Tuning a minibinder against a GyrI-like protein

The target is a GyrI-like domain-containing protein from Microbacterium: MSVFPAEPFDGIEQITVEPTPIAVVRHVGLRLSDLARVFDPAYTALARAFAEGALVPAGPAGPALAVYHGDAMAEFDLEIGFPVEAAPSAPLTVDGIEISASALPGGSALATTHIGGFEGLGAAWAGLYGEAASRGLERSGDWIEIYVSDPRTTAETDLRTDLVLGIEAPASPDV

The starting design is a 72-residue minibinder: QFEFLRRALKQSKNREVARIILMHIAFEAVHKYFYRRMRRLGRDDGDDDYEELEEFRDLLDFLNELYDELFA

The two are predicted to dock like this:
Amino acid sequence: MSVFPAEPFDGIEQITVEPTPIAVVRHVGLRLSDLARVFDPAYTALARAFAEGALVPAGPAGPALAVYHGDAMAEFDLEIGFPVEAAPSAPLTVDGIEISASALPGGSALATTHIGGFEGLGAAWAGLYGEAASRGLERSGDWIEIYVSDPRTTAETDLRTDLVLGIEAPASPDV
Amino acid sequence: QFEFLRRALKQSKNREVARIILMHIAFEAVHKYFYRRMRRLGRDDGDDDYEELEEFRDLLDFLNELYDELFA
């Protein structure tokens, strides 16, 4: 099952994420206040790597994404990048920024789509957290934002961001 | 303003609810800043960006400190 559906998720769906190859700029040990200074340099370096042909995106319009590992309110690691046809065999350096191979965290997740700008995005994440708790699901500590539409060229009311909250799958009962 | 938020969340009986509220506020702030930056790409207006960046960082620093106070 693809984590990149053409159509928005319908409400909150449980999905299985395949370990998809991605090329990323990786940061470790971040706090929330660090985010203002890491996204722009990472996105700029990745865009240049694609423009120079050092990376090839997966599919016709591989979306930008961010993968968070840990607790977003405490200390977390962050991977900013794109899905790629094949992970780079060795790290690249562009504008002093290292771009390296990684993969989406495979496993079970709850997913939803947010339509619109930044307003309501926090509520959408809170909804995923609440749904996991309501179902008795433990969060894995990994979560993904997929920026399906480009905010530079898409009207705010049409922006699509897919949210993917990693969960520990309950053991399948065979009884 | 921030003190009101601290007081309200310390009185919460459900820690997971308090965590979700903080996450909601923090993510709204981060994405508000991110979208403003993306839409302004290539513009020559540095003075407003500096003041917005400091206010944004002050808010996120406060939220990080409050989280540490409540959940550390």

The binder's second helix lies across a largely nonpolar site that includes target Leu32, Phe39, Met73, Phe118, Trp125 and Tyr129, along with charged residues such as Asp40, Asp71, Arg139 and Glu145. Its third helix meets the target around Arg31, Ser33 and Ala36. All the structures and binding effects here are computed, and none is measured.

1. Which way does affinity move with binder Leu60 to Asp? Result: Downward, in the prediction. Leu60, on the third helix, rests against target Leu32 and Ser33. The variant cannot be placed reliably on the target, but a likely cost is putting a charge beside a nonpolar side chain. The starting design remains the running best.

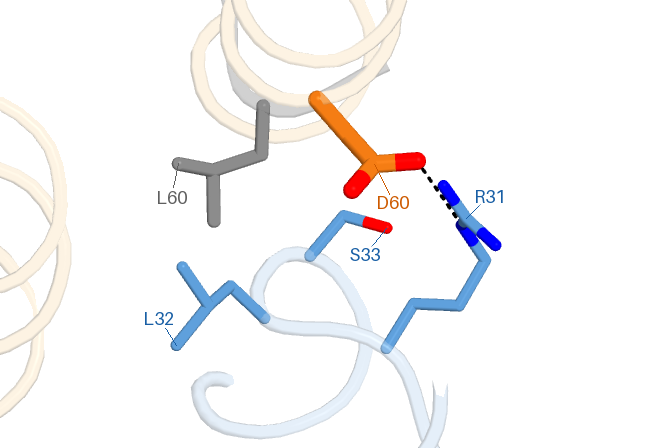
Binder Leu60 to Asp beside target Arg31, Leu32 and Ser33, with the old side chain gray, the new one orange and target residues blue. Throughout, dashed lines are the polar contacts of just the one model drawn; a bond that most other predictions lack is treated as absent in the text.

2. Binder Phe27 to Ser with Arg39 to Asn: good idea or bad idea for binding? Result: Bad idea; predicted binding drops. On the second helix, Phe27 nestles against target Ala72, Trp125 and Trp143, while Arg39 hydrogen-bonds to the backbone of target Pro151 and Thr154. The shorter replacements may fall short of those partners, but the modelled complex is uncertain and either mutation could be responsible. Neither is kept.

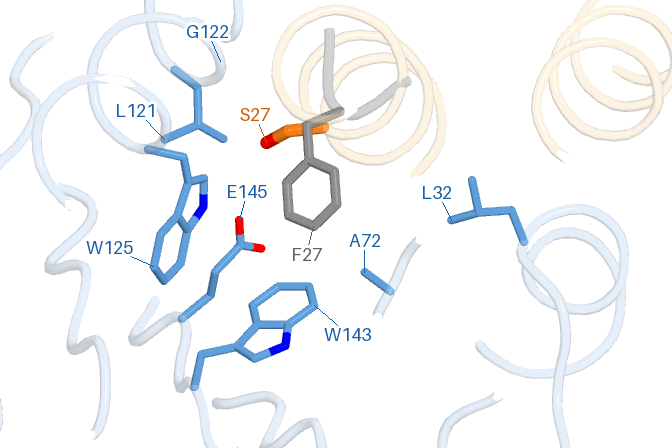
Binder Phe27 to Ser near target Ala72, Trp125 and Trp143.

3. Are binder Arg19 to Phe, Tyr33 to Ile and Met38 to Ile likely to harm binding? Result: No, they are predicted to be neutral. Along the second helix, position 19 trades a salt bridge with target Asp71 for packing on Met73 and Tyr129. Ile33 still touches target Ala36, and Ile38 keeps target Pro151 but loses Tyr43. Gains and losses may cancel, and the starting design stays.

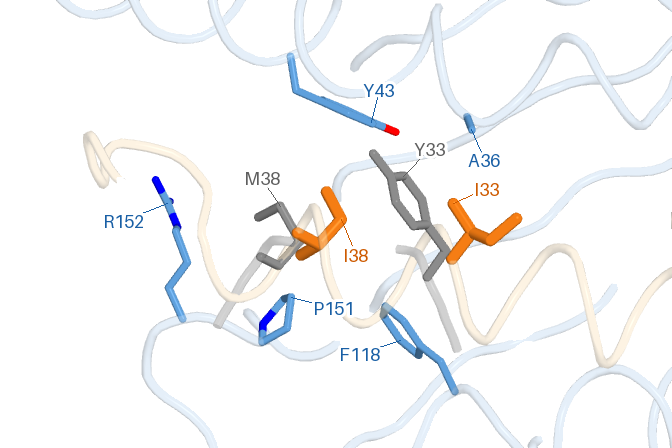
Binder Met38 to Ile and Tyr33 to Ile, with target Ala36, Tyr43 and Pro151.

4. Is the variant with binder His24 to Glu and Leu63 to Phe worth pursuing? Result: Yes, it is predicted to bind better. On the second helix, position 24 gives up a hydrogen bond to the backbone of target Ala123, but extends its packing from Gly122 and Ala123 to Ala126. On the third, position 63 only grazes the target, at Met73 before and Leu32 after. Broader packing may help, though neither mutation is tested alone. Both enter the running best.

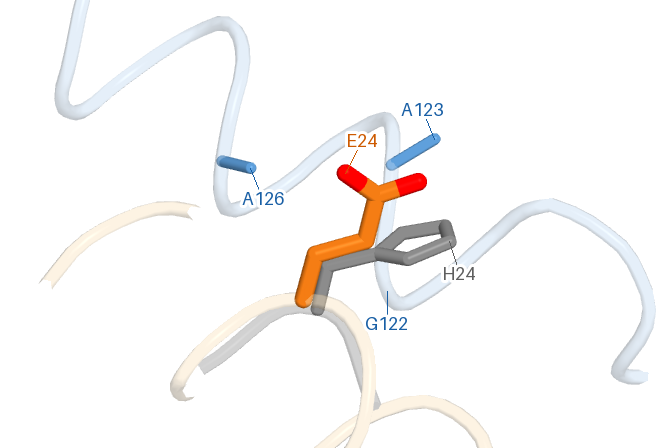
Binder His24 to Glu beside target Gly122, Ala123 and Ala126.

5. Does the variant with binder Met38 to Phe bind less well than the running best? Result: No, about as well, by prediction. The ring keeps target Pro151 and exchanges Tyr43 for Phe39 and Tyr147. This position seems to accept several hydrophobic shapes. Met38 stays.

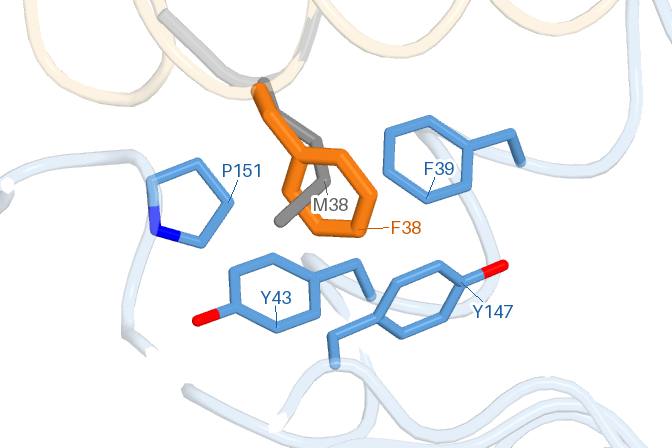
Binder Met38 to Phe among target Phe39, Tyr43, Tyr147 and Pro151.

6. Where does affinity go with binder Glu16 to Arg and Tyr35 to Lys? Result: Predicted affinity goes down. Position 16, on the second helix, loses its salt bridge with target Arg139. Farther along, Tyr35 lies against target Gly117, Phe118 and Leu121 and hydrogen-bonds to Thr161. Lysine retains only Phe118 of these, while pairing with target Glu119 and Glu156. The new salt bridges apparently fail to repay the combined losses, and both mutations are dropped.

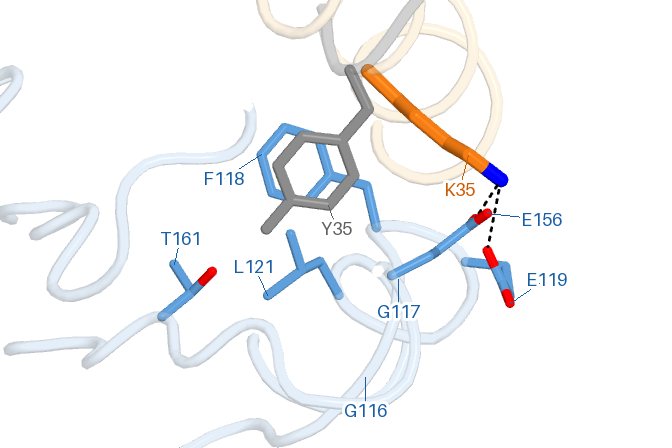
Binder Tyr35 to Lys with target Phe118, Glu119, Glu156 and Thr161.

7. Binder Ala26 to His: a good or bad move for binding? Result: Bad; predicted binding falls sharply. The small Ala26 side chain, midway along the second helix, sits against target Met73. A bulky, polar ring probably has no room there, although the variant yields no dependable structure to confirm it. Ala26 stays.

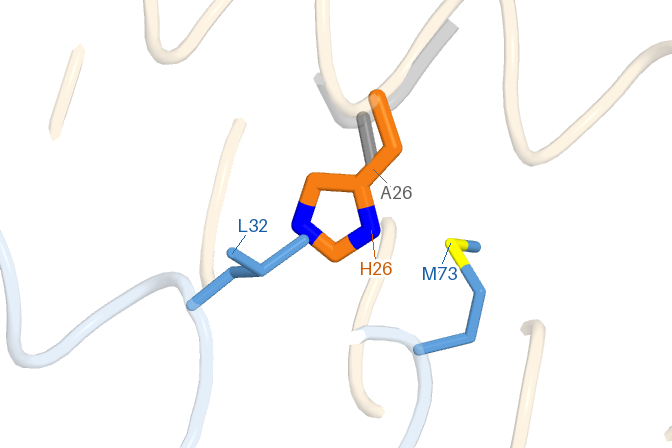
Binder Ala26 to His next to target Leu32 and Met73.

8. Are binder Phe34 to Val and Leu53 to Ile likely to hurt binding? Result: No, the computed effect is about neutral. On the second helix, the smaller Val34 holds on to target Phe39 but no longer reaches Tyr147. On the third, Ile53 meets target Ala36 just as leucine does. A ring at binder position 34 appears dispensable, but the running best is unchanged.

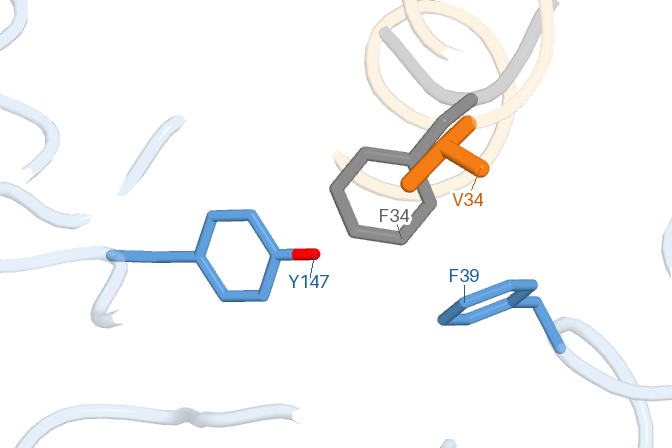
Binder Phe34 to Val with target Phe39 and Tyr147.

9. Is binder Leu60 to Met worth pursuing? Result: Yes, modelled binding improves. Methionine touches the same target residues, Leu32 and Ser33, so the partners alone do not explain the gain. Its flexible chain may fit them better while staying nonpolar, unlike aspartate. Elsewhere, binder Tyr33 and Phe34 gain contact with target Ala36, while binder Tyr35 loses target Leu121 and Thr161. Met60 is carried forward.

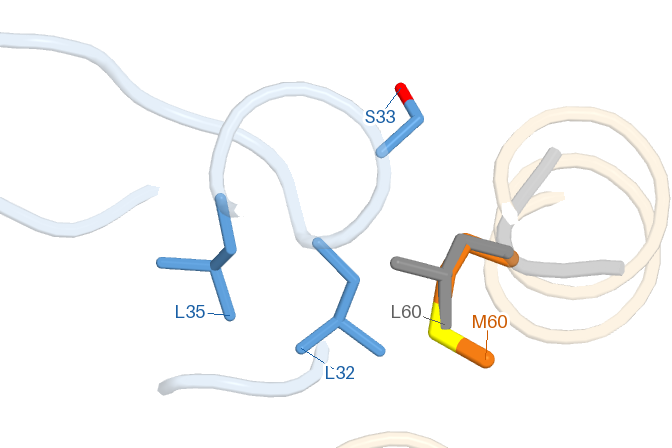
Binder Leu60 to Met beside target Leu32, Ser33 and Leu35.

10. Does the variant with binder Glu28 to Gly bind less well than the running best? Result: Yes, it is predicted to bind less well. Glu28 lies against target Glu119 and hydrogen-bonds to the backbone of Gly120, Leu121 and Gly122, where a target helix begins. Glycine scarcely reaches this patch. Removing the side chain altogether may cost both surface fit and stability in the binder's second helix. Glu28 stays.

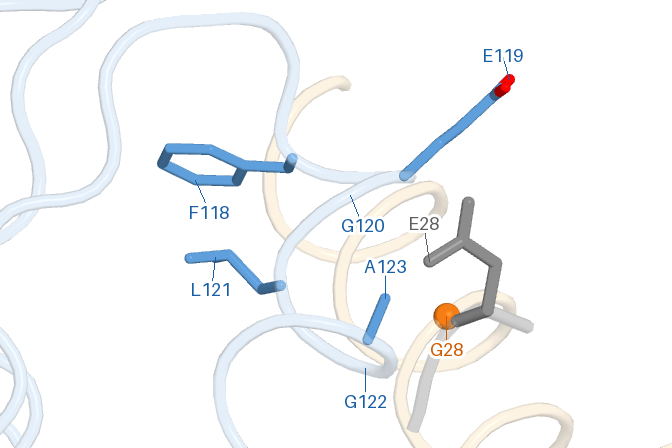
Binder Glu28 to Gly near target Glu119, Gly120, Leu121 and Gly122.

11. In which direction does binder His31 to Lys move affinity? Result: Downward, as computed. His31, on the second helix, contacts target Phe118, Leu121 and Glu145 and hydrogen-bonds to that glutamate. Lysine keeps the nonpolar neighbours and forms a salt bridge with target Glu145. Partly burying its charge may cost more than the pairing returns, so a compact ring seems the better fit. His31 stays.

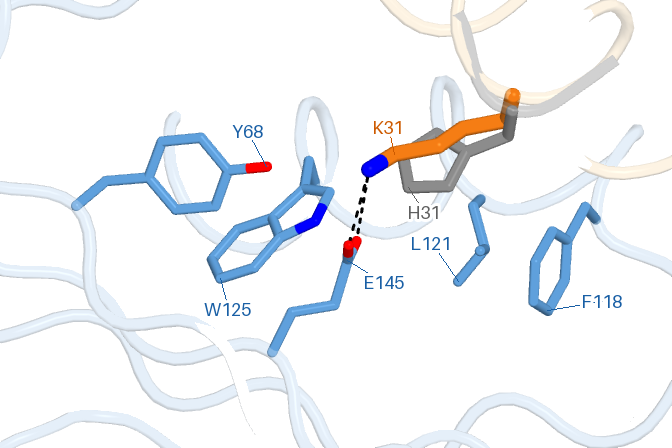
Binder His31 to Lys among target Phe118, Leu121 and Glu145.

12. Binder Arg19 to Tyr, Phe27 to Leu and Phe34 to Leu: good idea or bad idea? Result: Good idea; predicted affinity rises. In the running best, Arg19 only brushes target Asp71 and Tyr129. Tyrosine settles against both and against Met73, and hydrogen-bonds to Asp71. Leu27 keeps target Trp125 but loses Ala72, and Leu34 keeps target Phe39 but loses Leu35 and Ala36. Tyrosine's ring and hydroxyl plausibly suit its mixed patch, but the gain belongs to the set, and all three are kept.

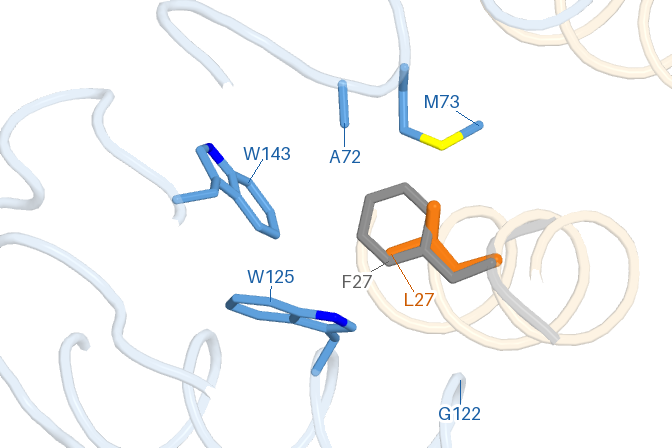
Binder Phe27 to Leu with target Ala72, Trp125 and Trp143.

13. Are binder Leu41 to Phe and Arg57 to Lys likely to be harmful? Result: No, binding is expected to hold steady. Late in the second helix, Phe41 adds target Tyr43, Thr44 and Arg152 to the existing contact with Asp40. On the third helix, position 57 stays at the fringe, near target Ser33. The extra contact brings no evident benefit, and neither mutation is kept.

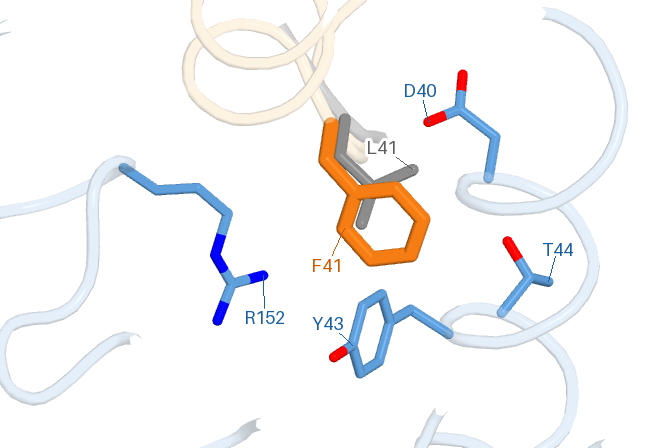
Binder Leu41 to Phe beside target Asp40, Tyr43, Thr44 and Arg152.

14. Is the variant with binder Lys32 to Gly and Asp68 to Trp one to pursue? Result: Yes, its predicted binding is stronger. Lys32, on the second helix, leans on target Phe118, and Asp68, on the third, forms a salt bridge with target Arg31. Neither replacement makes lasting contact with the target. Other contacts shift, with binder Met23 moving from target Trp143 to Trp125 and binder Leu27 reaching target Leu32, but they do not clearly explain the gain. Both mutations join the running best.

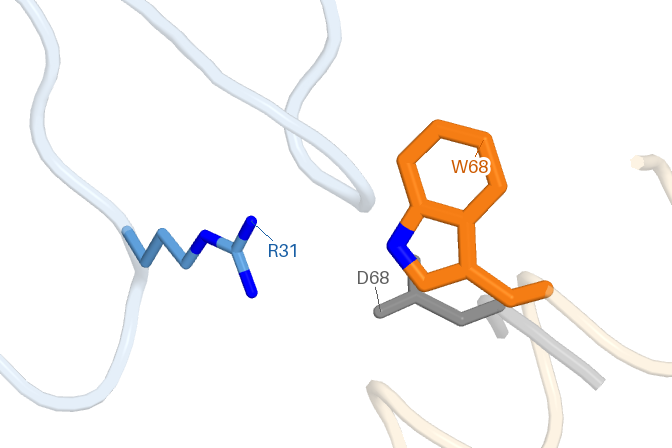
Binder Asp68 to Trp with target Arg31.

15. Does the variant with binder Glu16 to Asp, Glu28 to Gln and Arg57 to Val bind less well than the running best? Result: No, it is modelled to bind about as well. Asp16 loses the salt bridge with target Arg139, and Gln28 loses the hydrogen bonds to the backbone of target Gly120 and Gly122. Val57 removes a positive charge close to target Arg37. Relief of that repulsion may offset the losses, or those polar contacts may matter little. None is carried forward.

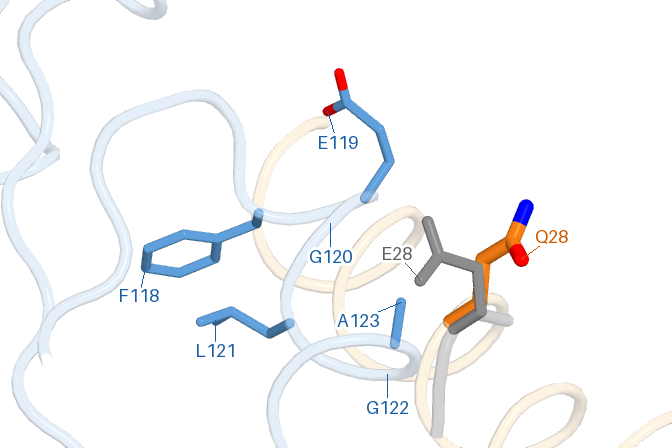
Binder Glu28 to Gln near target Glu119, Gly120 and Gly122.

The best design overall is variant 14, predicted to bind far better than the start. It carries Arg19 to Tyr, His24 to Glu, Phe27 to Leu, Lys32 to Gly, Phe34 to Leu, Leu60 to Met, Leu63 to Phe and Asp68 to Trp.

Its sequence is: QFEFLRRALKQSKNREVAYIILMEIALEAVHGYLYRRMRRLGRDDGDDDYEELEEFRDLMDFFNELYWELFA

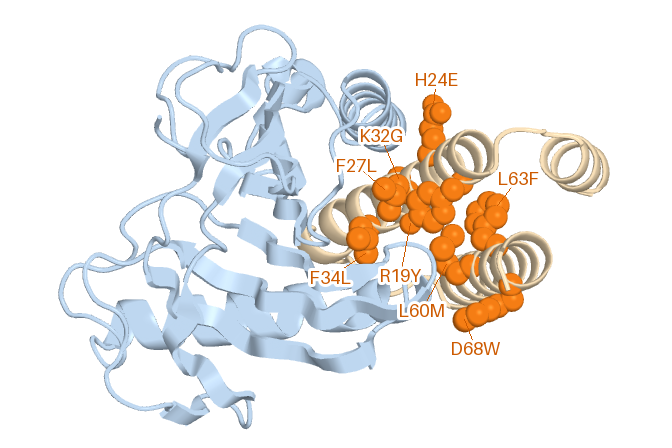
The final complex, with the target pale blue, the binder pale orange and side chains that differ from the start as orange spheres.

So what does this target want from a binder? The predictions favor a hydrophobic face on the second helix, with binder Met23, Leu27 and Leu34 covering target Met73, Trp125 and Phe39. Single mutations give the clearest preferences: a small residue at binder position 26, glutamate over glycine at 28, histidine over lysine at 31, and flexible, nonpolar methionine at 60 on the third helix. Binder Tyr19, Glu24 and Tyr35 also appear well suited, though their evidence comes from combined mutations, and position 38 accepts several nonpolar side chains.

The predictions argue against bulk at binder position 26, aspartate at 60 and, less certainly, a small polar residue at 27. They also give no support to trading a well-packed ring for a lysine salt bridge.